The target is ribosomal protein L7ae (50S subunit) from Tumebacillus: MNDGRIYNLLGLAMRAGALTAGNDACMSSVRSGKAALAVIASDTGGNAKKKYADKCKHYGVPLVELGTKDSLGHAVGKAQNAILVLTDRGFAHRILQLTGENIGGEAH

The starting binder is a nanobody, numbered sequentially along its chain: QVQLVESGGGLVQAEGSLRLSCLVSGDTSTFISIGWYRQAPGKQREFVARIDALGIIEYADSVRGRFTISKDNSKKTLYLQMGSLQPEDTAVYYCRLVSLRSYWGQGTQVTVSS

Predicted starting complex, target first:
Amino acid sequence: MNDGRIYNLLGLAMRAGALTAGNDACMSSVRSGKAALAVIASDTGGNAKKKYADKCKHYGVPLVELGTKDSLGHAVGKAQNAILVLTDRGFAHRILQLTGENIGGEAH
Amino acid sequence: QVQLVESGGGLVQAEGSLRLSCLVSGDTSTFISIGWYRQAPGKQREFVARIDALGIIEYADSVRGRFTISKDNSKKTLYLQMGSLQPEDTAVYYCRLVSLRSYWGQGTQVTVSS
Repeated sequence: MNDGRIYNLLGLAMRAGALTAGNDACMSSVRSGKAALAVIASDTGGNAKKKYADKCKHYGVPLVELGTKDSLGHAVGKAQNAILVLTDRGFAHRILQLTGENIGGEAH
Repeated sequence: QVQLVESGGGLVQAEGSLRLSCLVSGDTSTFISIGWYRQAPGKQREFVARIDALGIIEYADSVRGRFTISKDNSKKTLYLQMGSLQPEDTAVYYCRLVSLRSYWGQGTQVTVSS
């Protein structure tokens, strides 16, 4: 399990200005076309998940479910955080790679 | 839940071509990638090709230049166009979708005769 690499990369993206956190800022990025990838915590409430899924689908933004509100918050210097947006395709691509490796159970 | 059904396998001569299809049904509102794996008798399942949520495509070195992965979102179908087939490509080919977990199809047999 390489969850630490994913969360370290989220922290790097935040420091590089390539990550937006928080509900209003993330929704704004999705609507404006700046969002490359949206990330939602697995323990986010069902109504909120549906809201983001519908908005991301409408604006053509990929959405993945990853981590918990605690783990996403910790990665970006907050106590909790339900939703993140990556605004850089390079970081977004790397997050997708690492997430897929963890979920797939594939060796390497 | 997500369900994947492969089709298009069969027997083909060496240097021949074959197109595999994978019909995707169920909830795909969150996905990370979709792709193809294969397993030859007595061997471990190996990666063939994938398309990620950003549309980025990857191929295994053994198939690069010979196989083409594509998808048609309106038909909810993933394709693998296989060209220049060799006996070593003989395997069961599996469609895989990665989201919160991995979903696998039941596979379709491809046999390449020499």

The site on the target combines a helical surface, including A92, H93, L96, Q97 and I103, with a strand, L63 to E65, and the loop residues P62 and E106. None of these binders has been made or tested; structures and binding effects alike are computed. All mutations are in the binder, and each mutant is compared with the baseline, the best design so far.

In CDR2, D52 hydrogen-bonds to the target's H93. After D52Y, how well does the binder bind?

Result: Probably better than before. Y52 packs against the target's H93, L96 and Q97, and this broader coverage of the helix likely outweighs the lost hydrogen bond. D52Y enters the baseline.

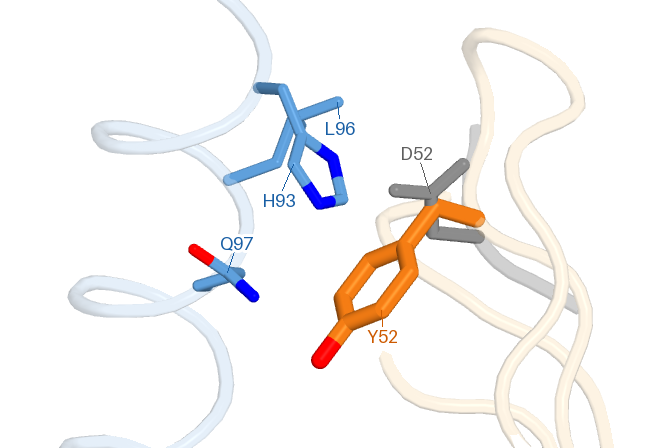
D52Y beside the target's H93, L96 and Q97, with the old side chain gray, the new one orange and target residues blue. The close-ups each come from a single predicted structure, whose polar contacts are dashed; the description keeps to bonds found in a majority of the models.

I56, also in CDR2, rests on the target's H93. Is the I56F mutant a stronger binder than the baseline, or a weaker one?

Result: Neither, by prediction. The larger ring still reaches only H93, while the binder's A53 loses touch with the target's L96. I56 stays.

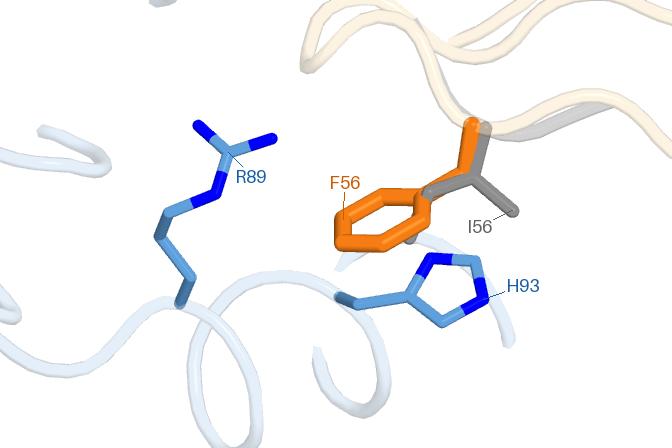
I56F with the target's R89 and H93.

Y52 covers the target's H93, L96 and Q97, while R96 in the binder's CDR3 bonds to the target's G104 backbone and forms a salt bridge with E106. Does Y52V+R96L affect binding?

Result: It seems to: predicted binding weakens sharply, and no reliable pose emerges. Valine lacks the ring's reach and leucine cannot form a salt bridge, so either could be responsible. Both are dropped.

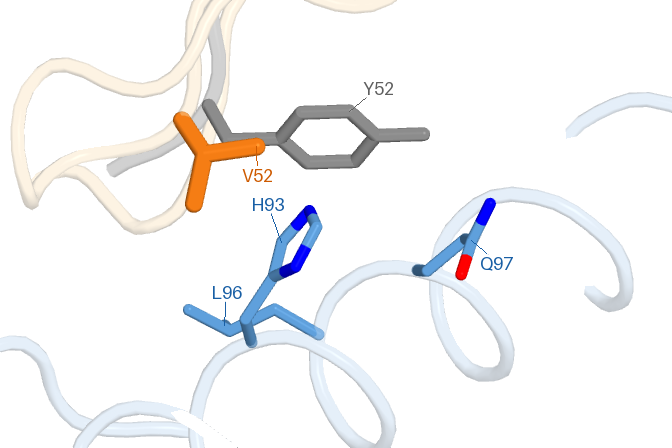
Y52V with the target's H93, L96 and Q97.

Y52Q replaces the ring on the target's H93, L96 and Q97 with a flexible amide. Does it improve recognition?

Result: No, predicted recognition is far worse, and the binder's placement is uncertain. Glutamine may offer neither the ring's flat surface nor the short hydrogen bond that aspartate made. Y52 stays.

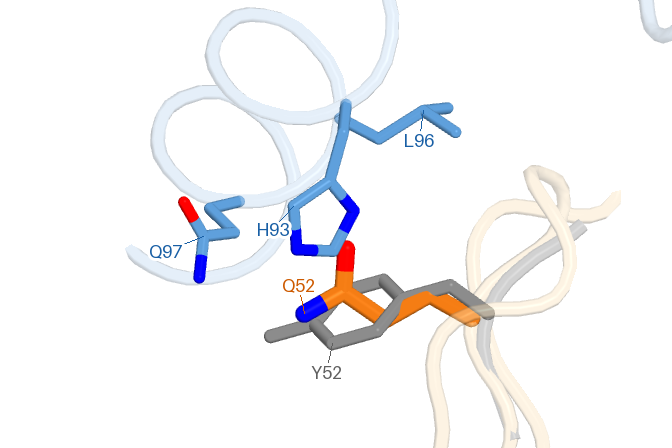
Y52Q laid onto the baseline pose, with the target's H93, L96 and Q97.

I32 in CDR1 lies against the target's L96, T99 and G100, and R50 in CDR2 pairs with its E106. Does I32W+R50L reduce affinity?

Result: Yes, predicted affinity falls steeply. The binder adopts a different pose, with W32 on the target's P62 and L50 just grazing Q97. Excess bulk, the lost charge pair or both may displace it. The baseline stands.

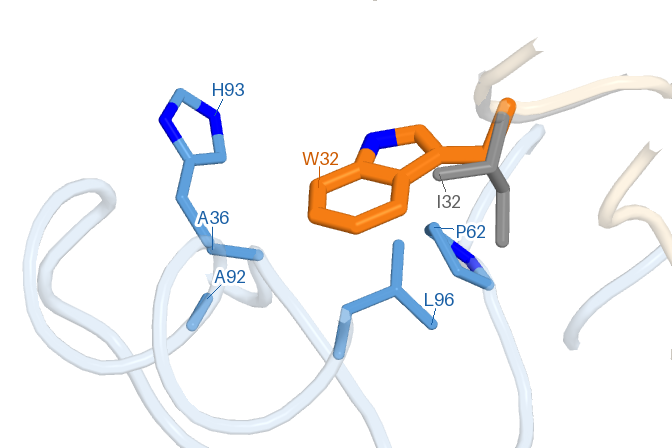
I32W, with the old binder laid onto the new pose, near the target's P62, H93 and L96.

R50 forms a salt bridge with the target's E106, and Y52 sits on H93, L96 and Q97. What is the likely effect of R50Q+Y52I?

Result: Likely a large loss in binding, with no dependable pose. A positive charge and an aromatic ring disappear together, so their costs cannot be separated. Neither mutation is kept.

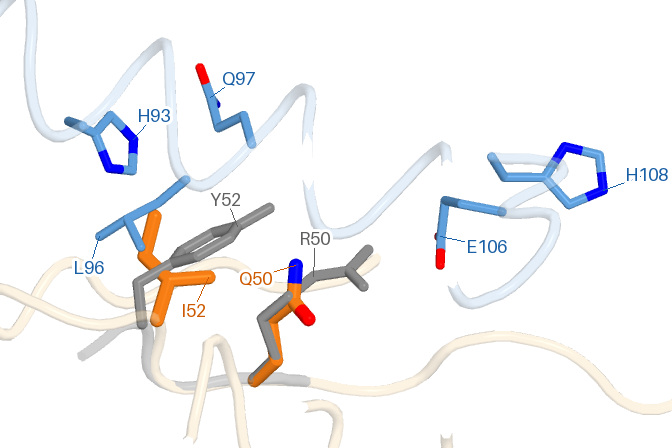
R50Q+Y52I laid onto the baseline pose, with the target's H93, L96, Q97 and E106.

S33 in CDR1 has no consistent target contact, and S102 in CDR3 brushes the target's I103 and G104. How well does S33F+S102P bind?

Result: Probably better than the baseline. F33 settles on the target's G100 and P102 skims I103, though the binder's A53 loses contact with L96. Glycine leaves room for a ring against the helix, and proline may stiffen CDR3; either could contribute. Both join the baseline.

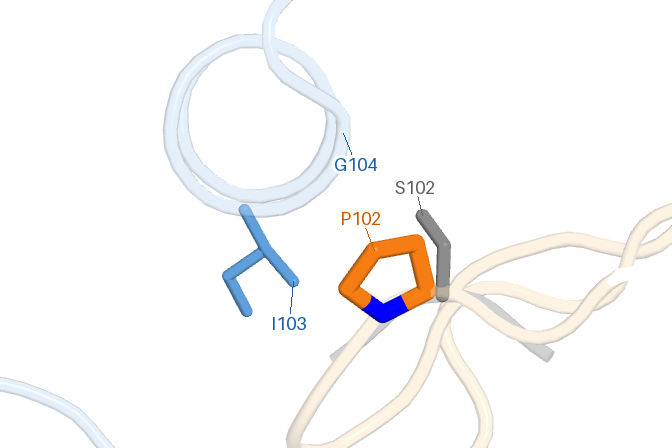
S102P with the target's I103 and G104.

Y52D restores the original aspartate where the ring meets the target's H93, L96 and Q97. Is this mutant a stronger binder or a weaker one?

Result: Neither; it is expected to bind about equally. D52 hydrogen-bonds to H93 again. The binder's A53 and V98 gain contacts with the target's L96 and G100, while L54 loses P62. Tyrosine's advantage apparently depends on its surroundings. Y52 remains.

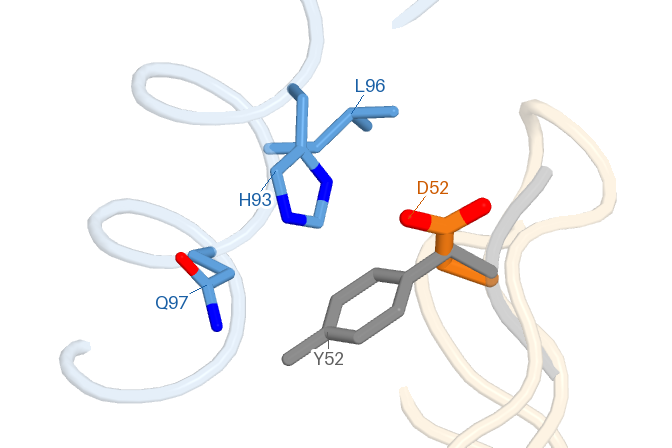
Y52D with the target's H93, L96 and Q97.

T30 in CDR1 leans on L63 in the target's strand. Does T30S affect binding?

Result: It does not appear to in the prediction. Serine only grazes L63, suggesting that threonine's methyl group adds little. The baseline keeps T30.

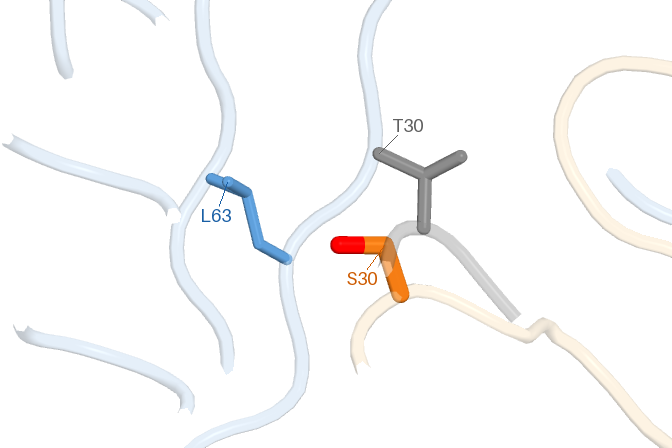
T30S with the target's L63.

L54 in CDR2 nestles among the target's P62, A92, H93 and L96, with a backbone hydrogen bond to R89. Does L54Q improve recognition?

Result: No, predicted recognition worsens greatly. Q54 hydrogen-bonds to H93 and still touches L96, but the P62, A92 and R89 contacts are gone. A polar amide seems a poor fit for this largely nonpolar patch. L54 stays.

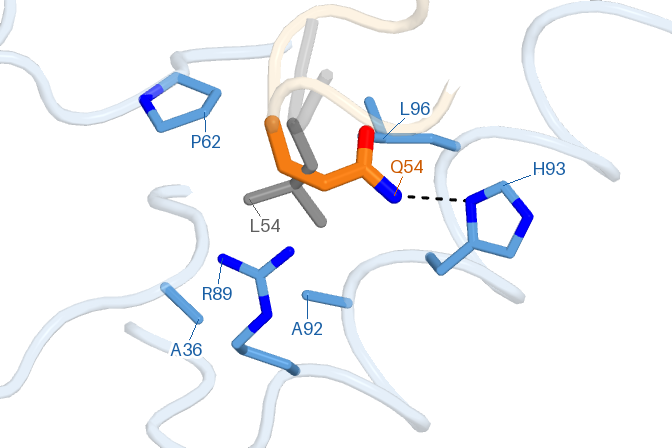
L54Q among the target's P62, R89, A92, H93 and L96.

L100 in CDR3 lies against the target's E65. Does L100I reduce affinity?

Result: No, predicted affinity is about the same. Isoleucine keeps the E65 contact, so the branching of the side chain seems unimportant. L100 is retained.

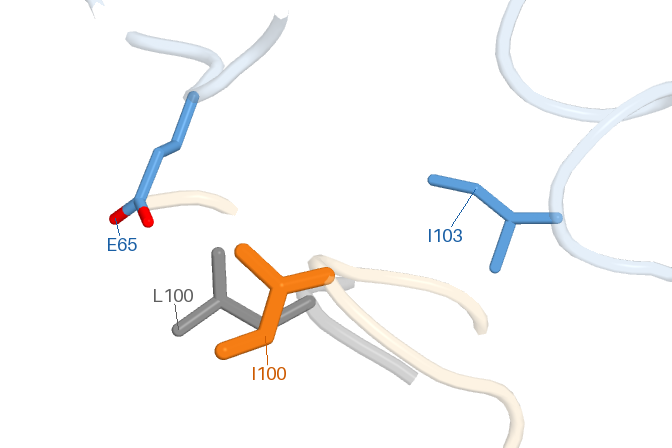
L100I with the target's E65 and I103.

F33 covers the target's G100, and L100 touches its E65. What is the likely effect of F33T+L100I?

Result: Likely a large loss, and the pose becomes unreliable. Since L100I alone changes little, F33T is the probable cause, perhaps because threonine cannot fill the space over G100. Both are discarded.

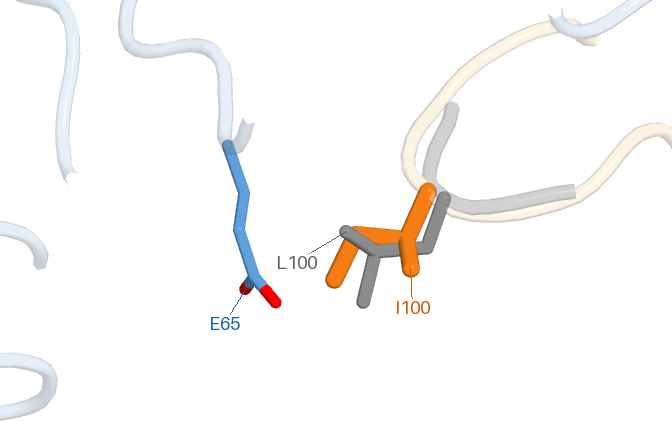
L100I laid onto the baseline pose, with the target's E65.

T30F puts a ring where threonine contacts the target's L63. How well does this mutant bind?

Result: Probably better than before. F30 extends along the target's L63, V64 and E65, likely burying strand surface that a short side chain cannot reach. T30F is carried forward.

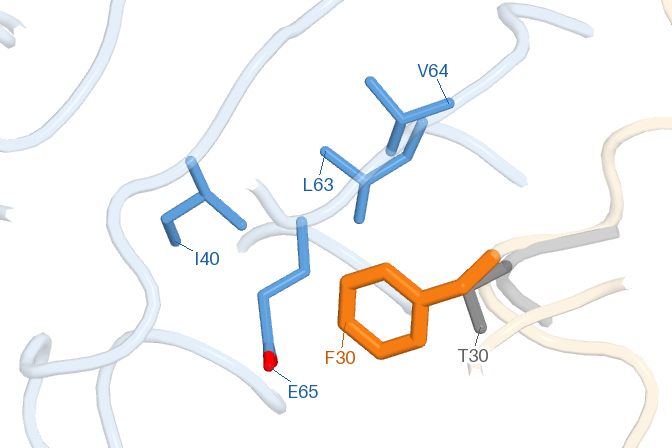
T30F with the target's I40, L63, V64 and E65.

Y52 lies on the target's H93, L96 and Q97, and its neighbor A53 on P62 and L96. Is Y52D+A53K a stronger binder or a weaker one?

Result: A much weaker one, by prediction. D52 bonds to H93 and touches L96, while K53 adds contacts with L63 and V64, including a hydrogen bond to the L63 backbone. The binder's F33, R50 and L54 also gain partners, so the contacts do not explain the loss. With Y52D tolerated earlier, burying lysine's charge is a plausible but unproven cause. The baseline is unchanged.

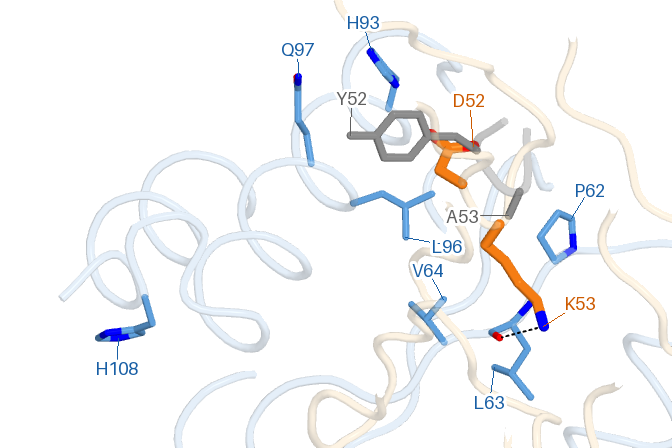
Y52D+A53K with the target's P62, L63, V64, H93, L96 and Q97.

F30 spans the target's L63 to E65, and S99 in CDR3 lightly touches its I103. Does F30N+S99G affect binding?

Result: It seems to: predicted binding weakens. N30 trades the ring's packing for a hydrogen bond to the L63 backbone, and G99 still skims I103. Lost strand coverage or a looser CDR3 could account for it. Neither is adopted.

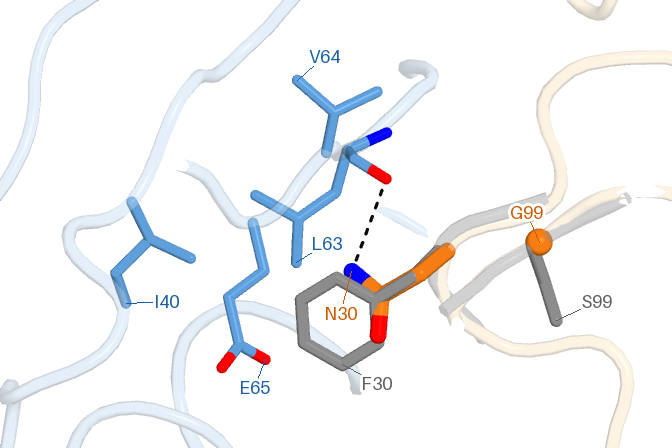
F30N+S99G with the target's I40, L63, V64 and E65.

L100V shortens the side chain resting on the target's E65. Does it improve recognition?

Result: No, predicted recognition is essentially unaffected. Valine only brushes E65 and I103, which suggests that close packing here matters little. L100 stays.

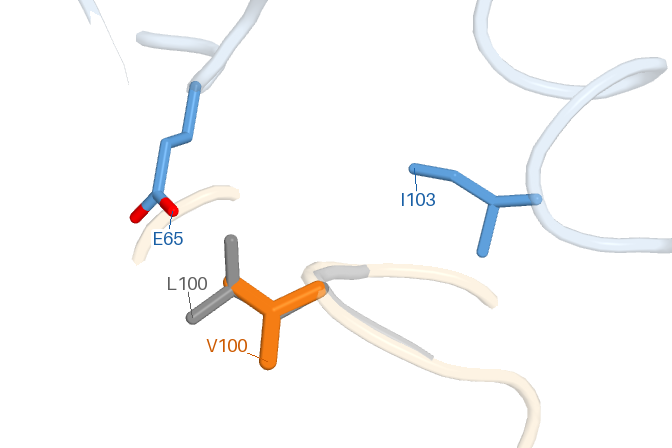
L100V with the target's E65 and I103.

F30N, on its own, replaces the ring along the target's L63, V64 and E65. Does it reduce affinity?

Result: Yes, predicted affinity drops. N30 makes only glancing contact with these residues, supporting the idea that the ring's coverage matters. F30N could therefore explain the earlier loss without S99G. F30 is kept.

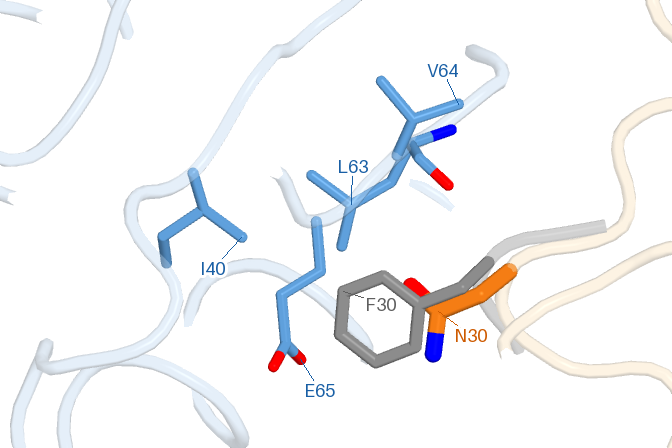
F30N with the target's I40, L63, V64 and E65.

F30 packs along the target's L63 to E65, and Y52 against H93, L96 and Q97. What is the likely effect of F30S+Y52D?

Result: Likely a large loss in binding, with no settled pose. Each substitute was tolerated separately in an earlier baseline, but giving up both rings may leave too little packing on strand and helix at once. Both are rejected.

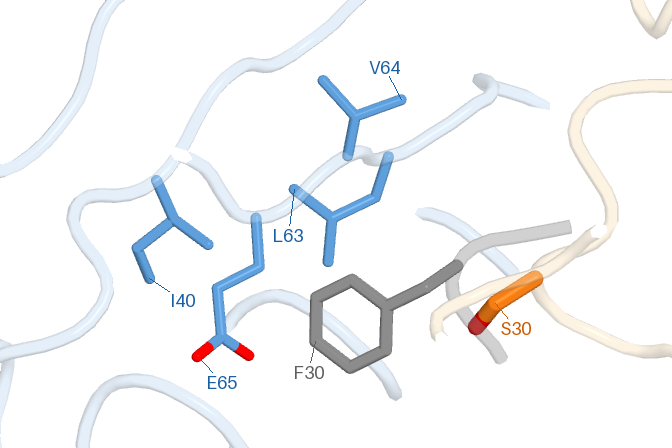
F30S with the target's I40, L63, V64 and E65.

The best design carries T30F+S33F+D52Y+S102P and is predicted to bind far better than the starting nanobody, with a confidently modelled interface: QVQLVESGGGLVQAEGSLRLSCLVSGDTSFFIFIGWYRQAPGKQREFVARIYALGIIEYADSVRGRFTISKDNSKKTLYLQMGSLQPEDTAVYYCRLVSLRPYWGQGTQVTVSS

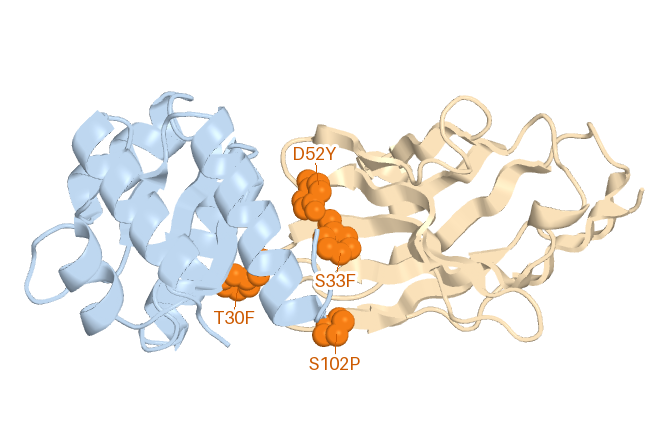
The whole final complex, with the target pale blue, the binder pale orange and side chains that differ from the start as orange spheres.

For this target, the predictions favor aromatic rings at binder position 30, along the target's L63 to E65, and at 33, over G100. They also favor tyrosine at 52, against H93, L96 and Q97; aspartate can match it in one setting, whereas glutamine fares badly. Position 54 appears to need a nonpolar side chain such as leucine for the patch around P62, A92 and L96.

The best model also keeps I32 and a small A53 against the target's L96, pairs the binder's R50 and R96 with E106, and retains P102, although these positions change only alongside others. Positions 56 and 100 tolerate the hydrophobic swaps tried, without predicted gain. The predictions argue against small polar residues at 30 and 33 and an amide at 54 and, less certainly, against enlarging 32 or 53 or removing either arginine.